# Design review: a minibinder against bacterioferritin

The target was bacterioferritin, from bacteria.

Target sequence: MQGDARVVEFLNEQLTAELTAINQYFLHAKMQENWGYTTLAAHTRHESIDEMRHAETLTDRILFLEGLPNLQRLFPLRIGESVAEQFRCDLQVEVEAIARLRRGSAHMRSVGDVTSAKIFEDILADEEQHVDYLETQLALIEAMGEQLYLQNVTTHPTAG

Starting binder sequence: QTVEEIVDEFIDEIRELRRNGDLERLASVFFRYFSRIRGNSDDSEDETDDAFFAMWWAYLAAQ

A model of the two together, with the target as the first chain:
Amino acid sequence: MQGDARVVEFLNEQLTAELTAINQYFLHAKMQENWGYTTLAAHTRHESIDEMRHAETLTDRILFLEGLPNLQRLFPLRIGESVAEQFRCDLQVEVEAIARLRRGSAHMRSVGDVTSAKIFEDILADEEQHVDYLETQLALIEAMGEQLYLQNVTTHPTAG
Amino acid sequence: QTVEEIVDEFIDEIRELRRNGDLERLASVFFRYFSRIRGNSDDSEDETDDAFFAMWWAYLAAQ
Repeated sequence: MQGDARVVEFLNEQLTAELTAINQYFLHAKMQENWGYTTLAAHTRHESIDEMRHAETLTDRILFLEGLPNLQRLFPLRIGESVAEQFRCDLQVEVEAIARLRRGSAHMRSVGDVTSAKIFEDILADEEQHVDYLETQLALIEAMGEQLYLQNVTTHPTAG
Repeated sequence: QTVEEIVDEFIDEIRELRRNGDLERLASVFFRYFSRIRGNSDDSEDETDDAFFAMWWAYLAAQ
């Protein structure tokens, strides 16, 4: 099925964002594990895998619309040197993704591509949950200080 | 087929693509195997998460 050219462009821009997020969250998870924050690292690892799911869905949709998925493009990575900085970097990625998903879904509906719009809205819901997590962690760091916050993530076995 | 066996097949295919200089297919091969493992839900979530991370690391190393 041949898709609207701007719809395919939105799908590819989000795909680039998802590939960027996979790499950024992957590295943040590795850094957290290296620092001994095993509970936190497990959560960040799972977030990277969620972005892999999004990238898969976007790739399949682009192919269905007879577009060419761009799997080799990344936006610049934002790598934090502390846990708090990593949360702020990840939050910025998510906030930018939410804005793009909102604009893209509105366009997709305006041209009658309801299926692509639903894909964007489902991804948007996931990204909103990730934003809520990051904001909660940053608020906890603000309330108790990073040192005390980190004490809660060094002694717990990995959890999903 | 076990997740470990699927990961081994993925690594073999990635090595072949790298050996042939066919680097443009690396990401699409990753997502094909990612889909296979997700569709084969007999394994624990921890085992599949470990597999996905190992596959992504191998994909990055092949680039």

All structures and binding effects described here were predicted by computation, not measured.

## Round 1: L23N and F52R

Binder Leu23, in helix 2, grazed target Gln72, while Phe52, in helix 3, rested against target Ile49. The replacements were predicted to hurt binding badly, and no reliable complex emerged. Arginine may have been poorly suited to a hydrophobic spot near the target's positive Arg53, though its effect was not separated from that of L23N.

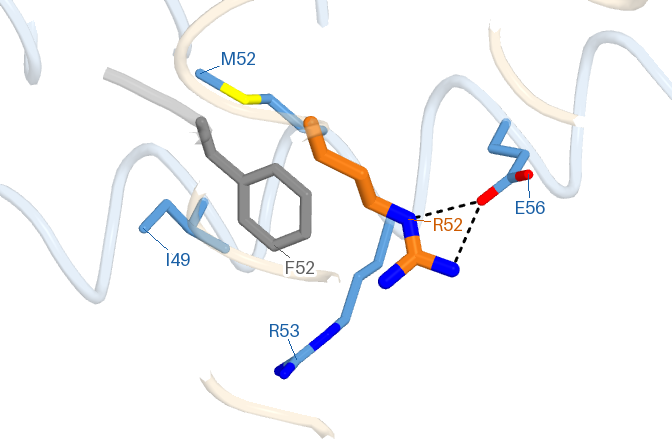
F52R near target Ile49, Met52, Arg53 and Glu56, with the old side chain gray, the new one orange and target residues blue. The close-ups each come from a single predicted structure, whose polar contacts are dashed; the text follows the consensus of the predictions, so the two can differ.

## Round 2: A27V and F52W

Binder Ala27 lay against target Leu71, and Phe52 against target Ile49. The predicted consequence of enlarging both was a large loss in complex formation. The binder could not be placed with confidence. Branched valine may have crowded Leu71 where alanine had fitted, but neither replacement was tested alone.

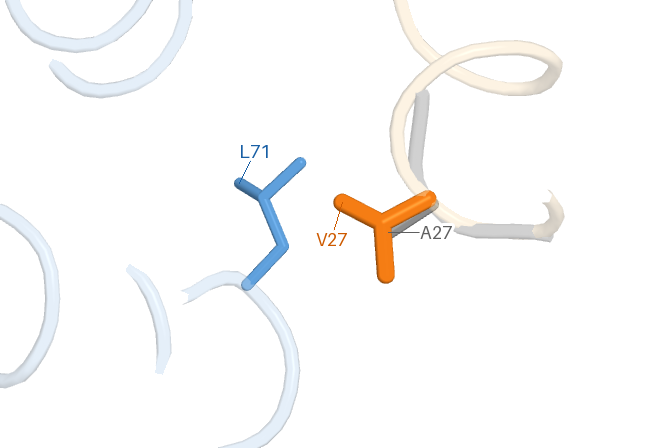
A27V beside target Leu71, with the variant laid onto the earlier design's pose.

## Round 3: F34Y and S35V

In binder helix 2, Phe34 contacted target Ile49, Met52, Arg53 and Glu56, and Ser35 hydrogen-bonded to that glutamate. The pair was modelled as strongly affinity-reducing, with no dependable binding arrangement. Valine could not supply serine's hydrogen bond, and tyrosine may have pushed a hydroxyl into a space with no partner for it.

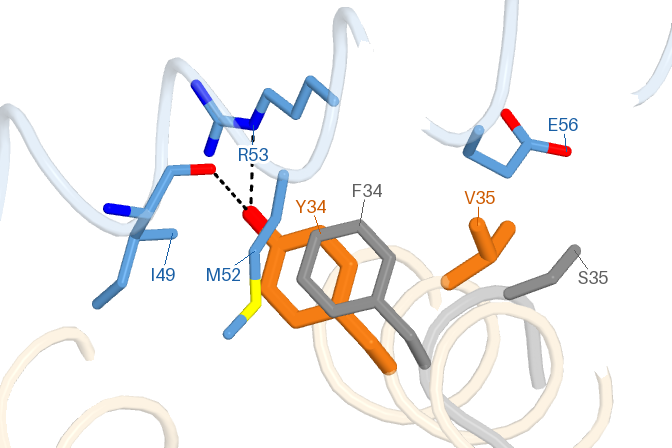
F34Y and S35V with target Ile49, Met52, Arg53 and Glu56.

## Round 4: E24S and F31L

Binder Glu24 only brushed target Gln72, whereas Phe31 nestled among target Leu19, Met52, Ala55 and Glu56. Predicted binding suffered severely with these replacements, and the complex became uncertain. Leucine kept the hydrophobic character but probably could not fill the space occupied by the broad aromatic ring.

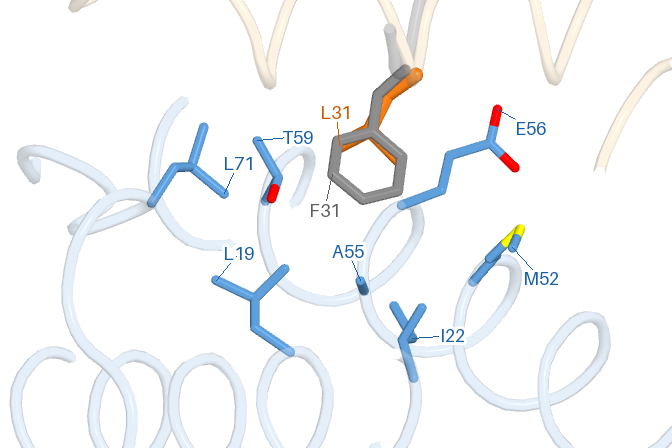
F31L among target Leu19, Ile22, Met52, Ala55, Glu56, Thr59 and Leu71.

## Round 5: L23I and Y59I

Binder Leu23 and Tyr59 made glancing contact with target Gln72 and Leu71, respectively. Replacing them made essentially no difference to predicted complex formation, so the starting design remained the running best.

Ile23 still skimmed Gln72, Ile59 had no lasting target contact, and binder Phe53 lost its packing against target Ile49. Both edited positions seemed too peripheral for these swaps to matter.

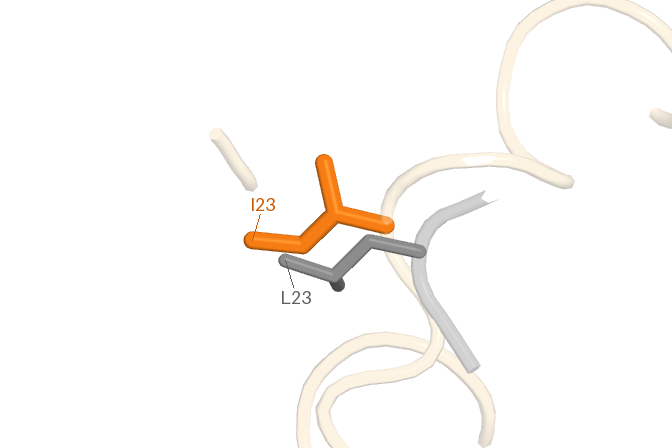
L23I, with no target residue close enough to draw.

## Round 6: D49V and W56L

Binder Asp49 hydrogen-bonded to target His46 and touched Ile49. Binder Trp56 lay against target Ile22, Asn23, Phe26 and Met52, with a hydrogen bond to Asn23. The prediction marked the pair as sharply affinity-reducing and gave no trustworthy complex. Leucine lacked both the indole's wide face and its hydrogen-bond donor, a plausible cause, although losing Asp49 may also have mattered.

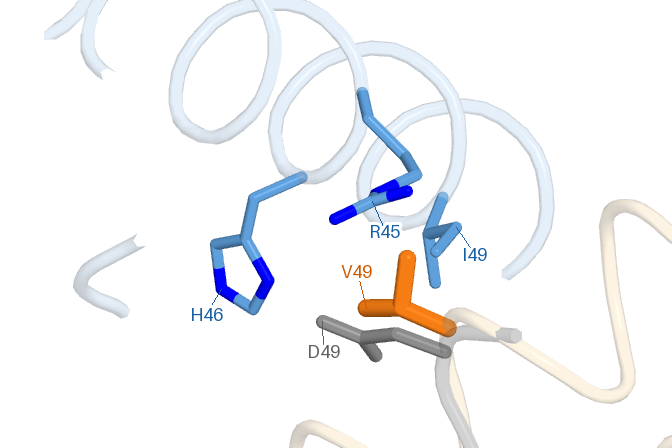
D49V, overlaid on the earlier design's pose, near target Arg45, His46 and Ile49.

## Round 7: A27G and S28M

These neighbours in binder helix 2 faced target Leu71, which Ala27 packed against and Ser28 scarcely reached. Together the replacements were predicted to help binding, and both entered the running best.

Gly27 kept only faint contact with Leu71, while Met28 reached target Thr59 and Leu71. Removing the alanine methyl may have eased the fit against the target loop, or flexible methionine may have added useful hydrophobic contact. The round did not distinguish these explanations.

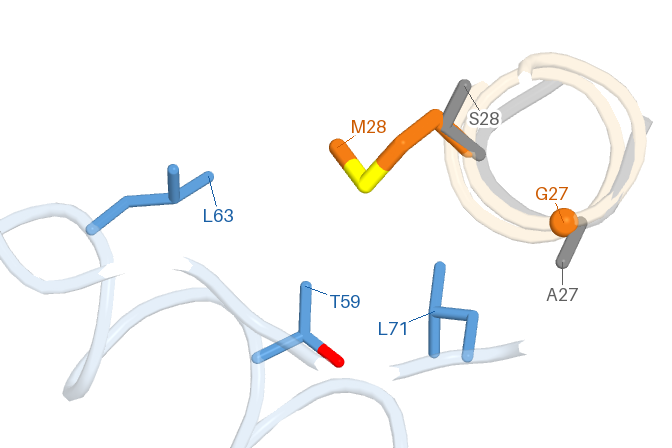
S28M and A27G with target Thr59, Leu63 and Leu71.

## Round 8: F34W and L60M

In the running best, Phe34 touched target Met52, Arg53 and Glu56, and Leu60 leaned on target Phe26. The computed effect on complex formation was a heavy loss, with no convincing placement of the binder. Tryptophan may have been too bulky against this target helix, though a cost from L60M could not be excluded.

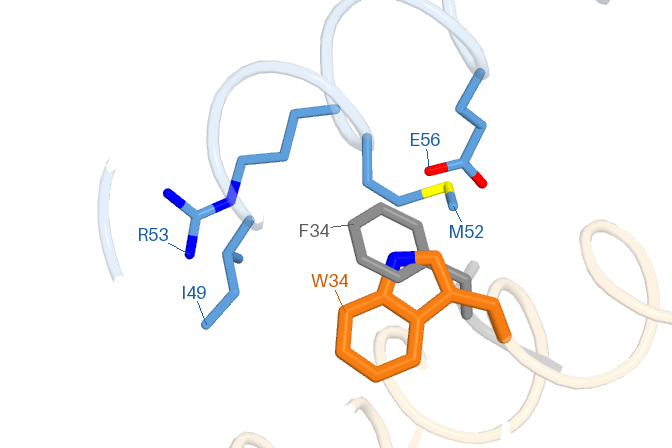
F34W beside target Ile49, Met52, Arg53 and Glu56.

## Round 9: D49N and F53R

Binder Asp49 engaged target His46 and Ile49, while Phe53 occupied a pocket lined by target Phe26, Ala29, Lys30, Arg45, Ser48 and Ile49. The combination was computed to be strongly affinity-reducing, leaving no reliable contacts to inspect. The likelier problem was arginine, which would have brought a positive charge into a partly hydrophobic pocket already flanked by Lys30 and Arg45.

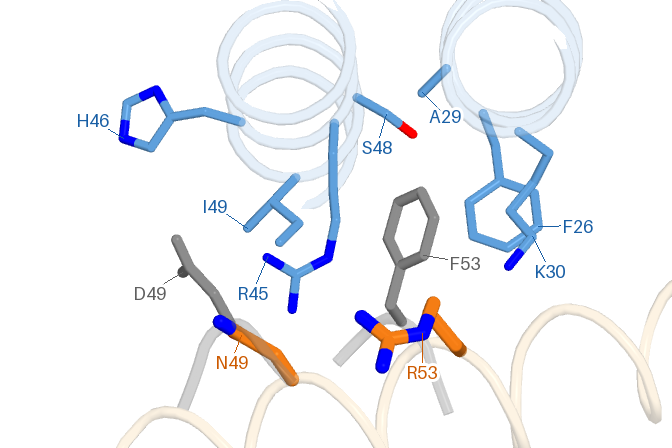
F53R and D49N with target Phe26, Ala29, Lys30, Arg45, His46, Ser48 and Ile49.

## Round 10: F52V and W57E

In binder helix 3, Phe52 contacted target Ile49 and Trp57 contacted target Phe26. Replacing both rings helped predicted binding, and the variant became the running best.

Val52 touched target Met52 as well as Ile49. Glu57 stayed against Phe26 and formed a salt bridge with target Lys30, although binder Ser35 lost its hydrogen bond to target Glu56. The new charge pair and altered packing plausibly outweighed that loss, but neither replacement could be credited alone.

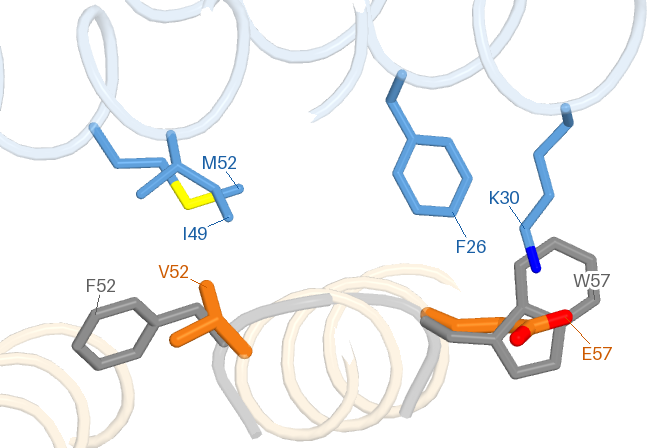
F52V and W57E with target Phe26, Lys30, Ile49 and Met52.

## Round 11: R38K and Y59K

Binder Arg38 formed a salt bridge with target Glu56 while lying against the like-charged target Arg53. Binder Tyr59 just reached target Leu71. For complex formation, the replacements meant a large predicted loss, and no credible arrangement was found. The contacts did not readily explain this, since lysine preserved the charge at 38 and Tyr59 had been replaced before without evident cost.

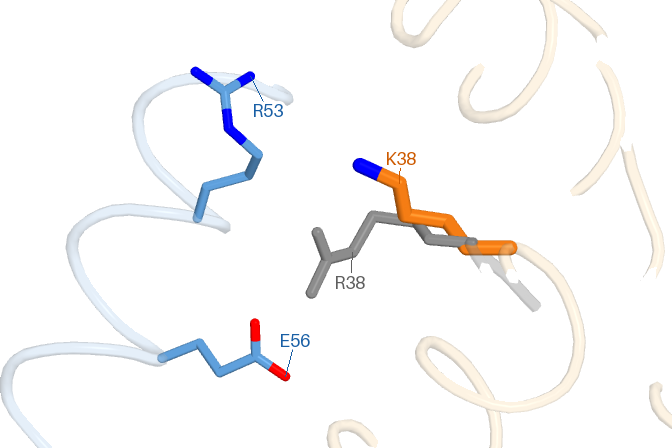
R38K near target Arg53 and Glu56, with the variant superimposed on the earlier design's pose.

## Round 12: F30A and F34G

Binder Phe30 rested on target Met52, and Phe34 spanned target Ile49, Met52, Arg53 and Glu56. The replacements were modelled as severely affinity-reducing, with the binder's position unresolved. Removing both rings probably stripped much of the hydrophobic cover from Met52, and glycine may also have loosened binder helix 2.

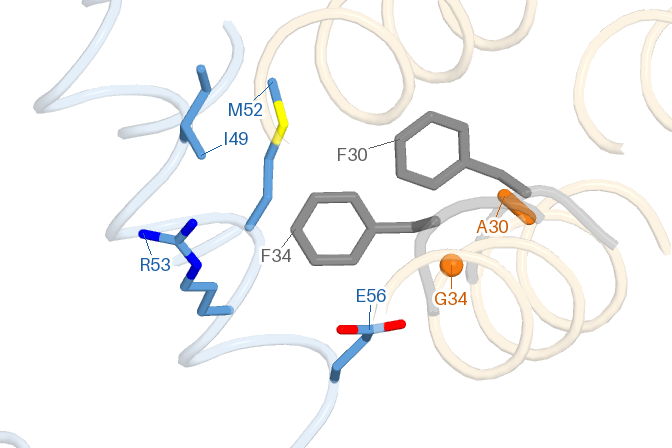
F34G and F30A with target Ile49, Met52, Arg53 and Glu56.

## Round 13: T48K and F53W

Binder Thr48 had no persistent target contact, while Phe53 sat among target Phe26, Ala29, Arg45, Ser48 and Ile49. The pair was predicted to help binding, and both replacements joined the running best.

Trp53 kept those partners and extended to target Met52, while Lys48 found no steady partner. Elsewhere, binder Phe31 regained target Leu19, Ser35 recovered its bond to target Glu56, and Phe34 lost target Ile49. Fuller occupation of the pocket by the indole was a reasonable explanation, though an indirect contribution from Lys48 remained possible.

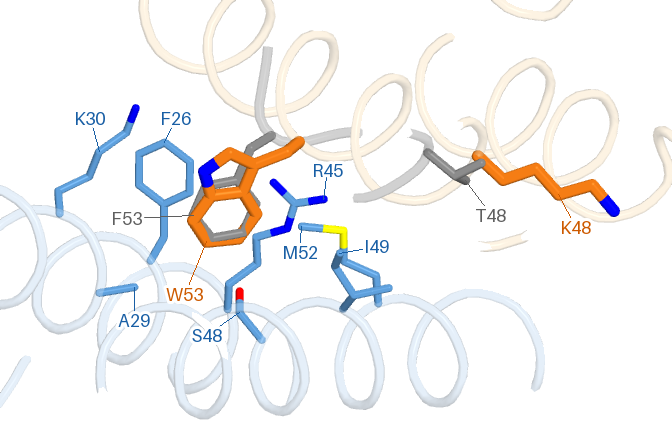
F53W and T48K with target Phe26, Ala29, Lys30, Arg45, Ser48, Ile49 and Met52.

## Round 14: F31M and W56I

Binder Phe31 contacted target Leu19, Met52, Ala55, Glu56 and Leu71. Binder Trp56 covered target Ile22, Asn23, Phe26 and Met52 and hydrogen-bonded to Asn23. The modelled consequence was a large loss in complex formation.

Met31 exchanged Leu19 for target Thr59, and Ile56 kept only Ile22 and Phe26. Binder Leu60 picked up target Asn23, but Met28 lost target Thr59 and Trp53 lost target Met52. The aliphatic side chains apparently could not reproduce the rings' fit or the indole's hydrogen bond.

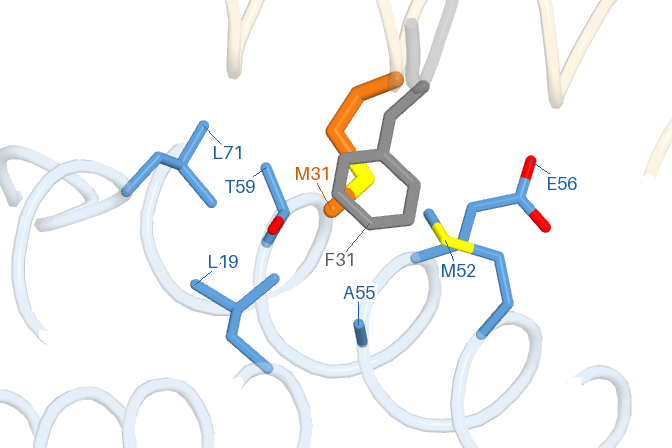
F31M among target Leu19, Met52, Ala55, Glu56, Thr59 and Leu71.

## Round 15: E24Q and E45Q

Binder Glu24 skimmed target Gln72, and Glu45 had no stable target contact in the running best. The pair was predicted to be about affinity-neutral and was not kept. Each glutamine behaved like the glutamate it replaced, suggesting that these charges contributed little at the rim of the interface.

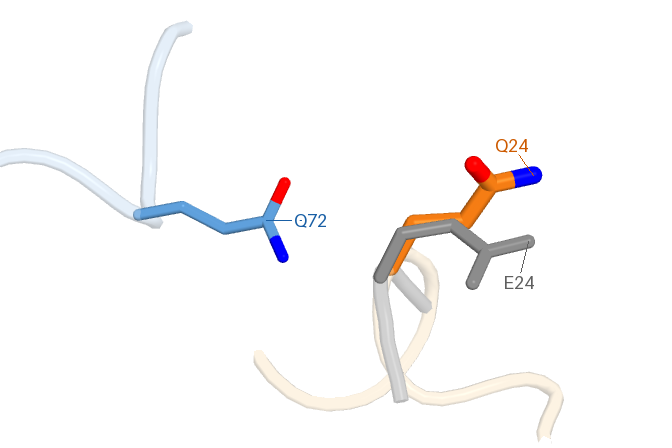
E24Q beside target Gln72.

## Round 16: L23T and V52W

Binder Leu23 now lacked a consistent target contact, while Val52 touched target Ile49 and Met52. The replacements left predicted binding much the same, and the running best stood.

Thr23 grazed target Gln72. Trp52 kept Ile49 but lost Met52, which binder Phe30, Phe31 and Trp53 also ceased to contact. Binder Glu45 gained a salt bridge to target Arg53, and Asp49 a backbone hydrogen bond with target Arg45. These polar gains may have offset the lost packing.

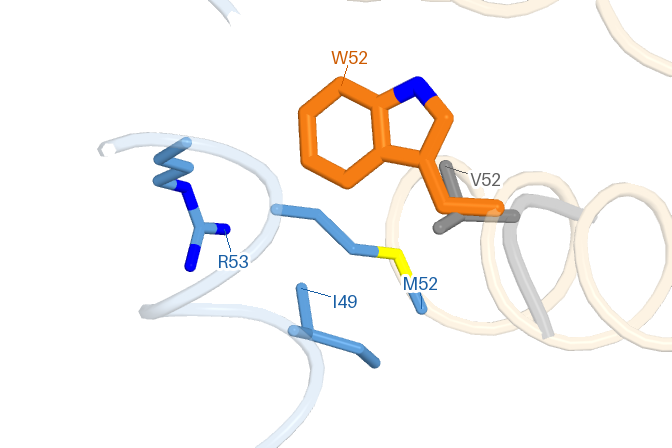
V52W with target Ile49, Met52 and Arg53.

## Round 17: E24Q and V52W

Binder Glu24 lightly touched target Gln72, and Val52 lay across target Ile49 and Met52. Computed complex formation showed no real difference, and neither replacement was retained.

Gln24 stayed marginal, and Trp52 packed only against Ile49. The preceding round's trade of Met52 packing for polar contacts recurred, pointing to the shared V52W as its source. This tolerance also cast suspicion on A27V in round 2, albeit in a different background.

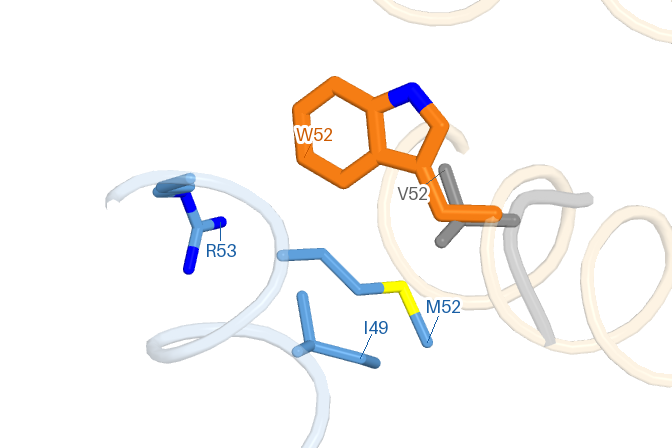
V52W beside target Ile49, Met52 and Arg53.

## Round 18: E45Q and A54E

Neither Glu45 nor Ala54, both in binder helix 3, held a regular contact with the target. Their replacement was modelled as roughly affinity-neutral and was not carried forward. The new side chains likewise found no steady partners. Binder Ser35 lost its hydrogen bond to target Glu56, again suggesting that this bond was dispensable.

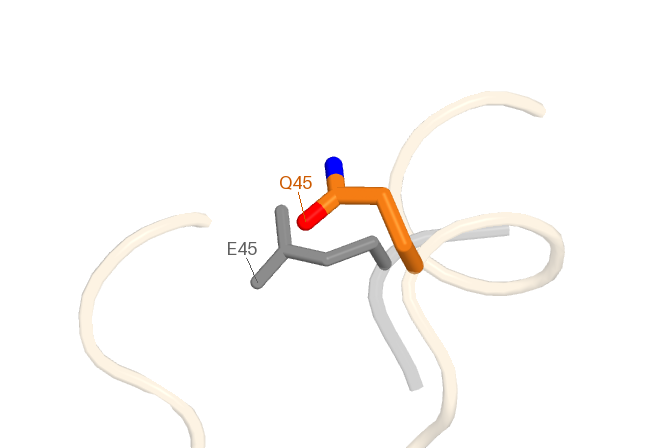
E45Q, with no target residue near enough to show.

## Round 19: M28A and V52Y

Binder Met28 lay against target Thr59 and Leu71, and Val52 against target Ile49 and Met52. The replacements did not appreciably change predicted binding, so the running best was kept.

Ala28 hardly reached Leu71. Tyr52 retained only Ile49, and binder Phe30, Phe31 and Trp53 also lost Met52. Binder Arg38 gained packing against target Glu56, and Asp49 a backbone hydrogen bond with target Arg45. Either these gains compensated, or Met28 mattered less than its contacts implied.

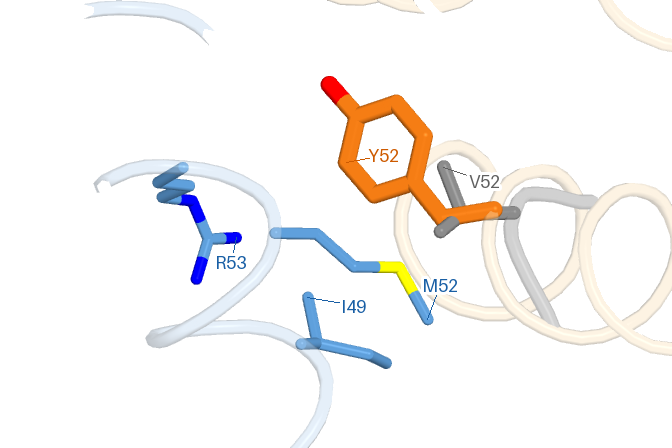
V52Y with target Ile49, Met52 and Arg53.

## The best design

The overall best came from round 13 and carried A27G, S28M, T48K, F52V, F53W and W57E. Its predicted binding was far better than that of the starting design, and its interface was modelled with confidence.

Final binder sequence: QTVEEIVDEFIDEIRELRRNGDLERLGMVFFRYFSRIRGNSDDSEDEKDDAVWAMWEAYLAAQ

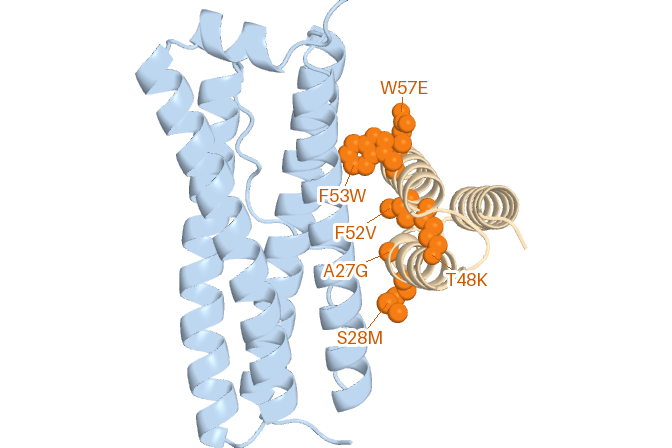
The whole final complex, with the target pale blue, the binder pale orange and side chains that differ from the start as orange spheres.

## What this target wants from a binder

The predictions favored an aromatic core around target Met52. Binder helix 2 supplied Phe30, Phe31 and Phe34. Helix 3 supplied Trp53, in the pocket between target Phe26 and Ile49, and Trp56, hydrogen-bonded to target Asn23, with Leu60 adding cover on Phe26. Acidic side chains complemented the basic edge, binder Asp50 pairing with target Arg45 and Glu57 with target Lys30.

The favored binder also combined glycine at 27 with methionine at 28 near target Leu71, although alanine at 28 was tolerated alongside V52Y. Valine at 52 preserved packing around Met52, whereas tryptophan or tyrosine traded it for other contacts without net predicted gain. Binder positions 23, 24, 45 and 54 accepted some variation.

The predictions argued against shrinking the binder's rings at 30, 31 or 56, replacing Phe34, putting arginine at 52 or 53, placing valine at 27, or combining R38K with Y59K. Because every replacement was tested in a pair, the cautions about single positions remained inferences.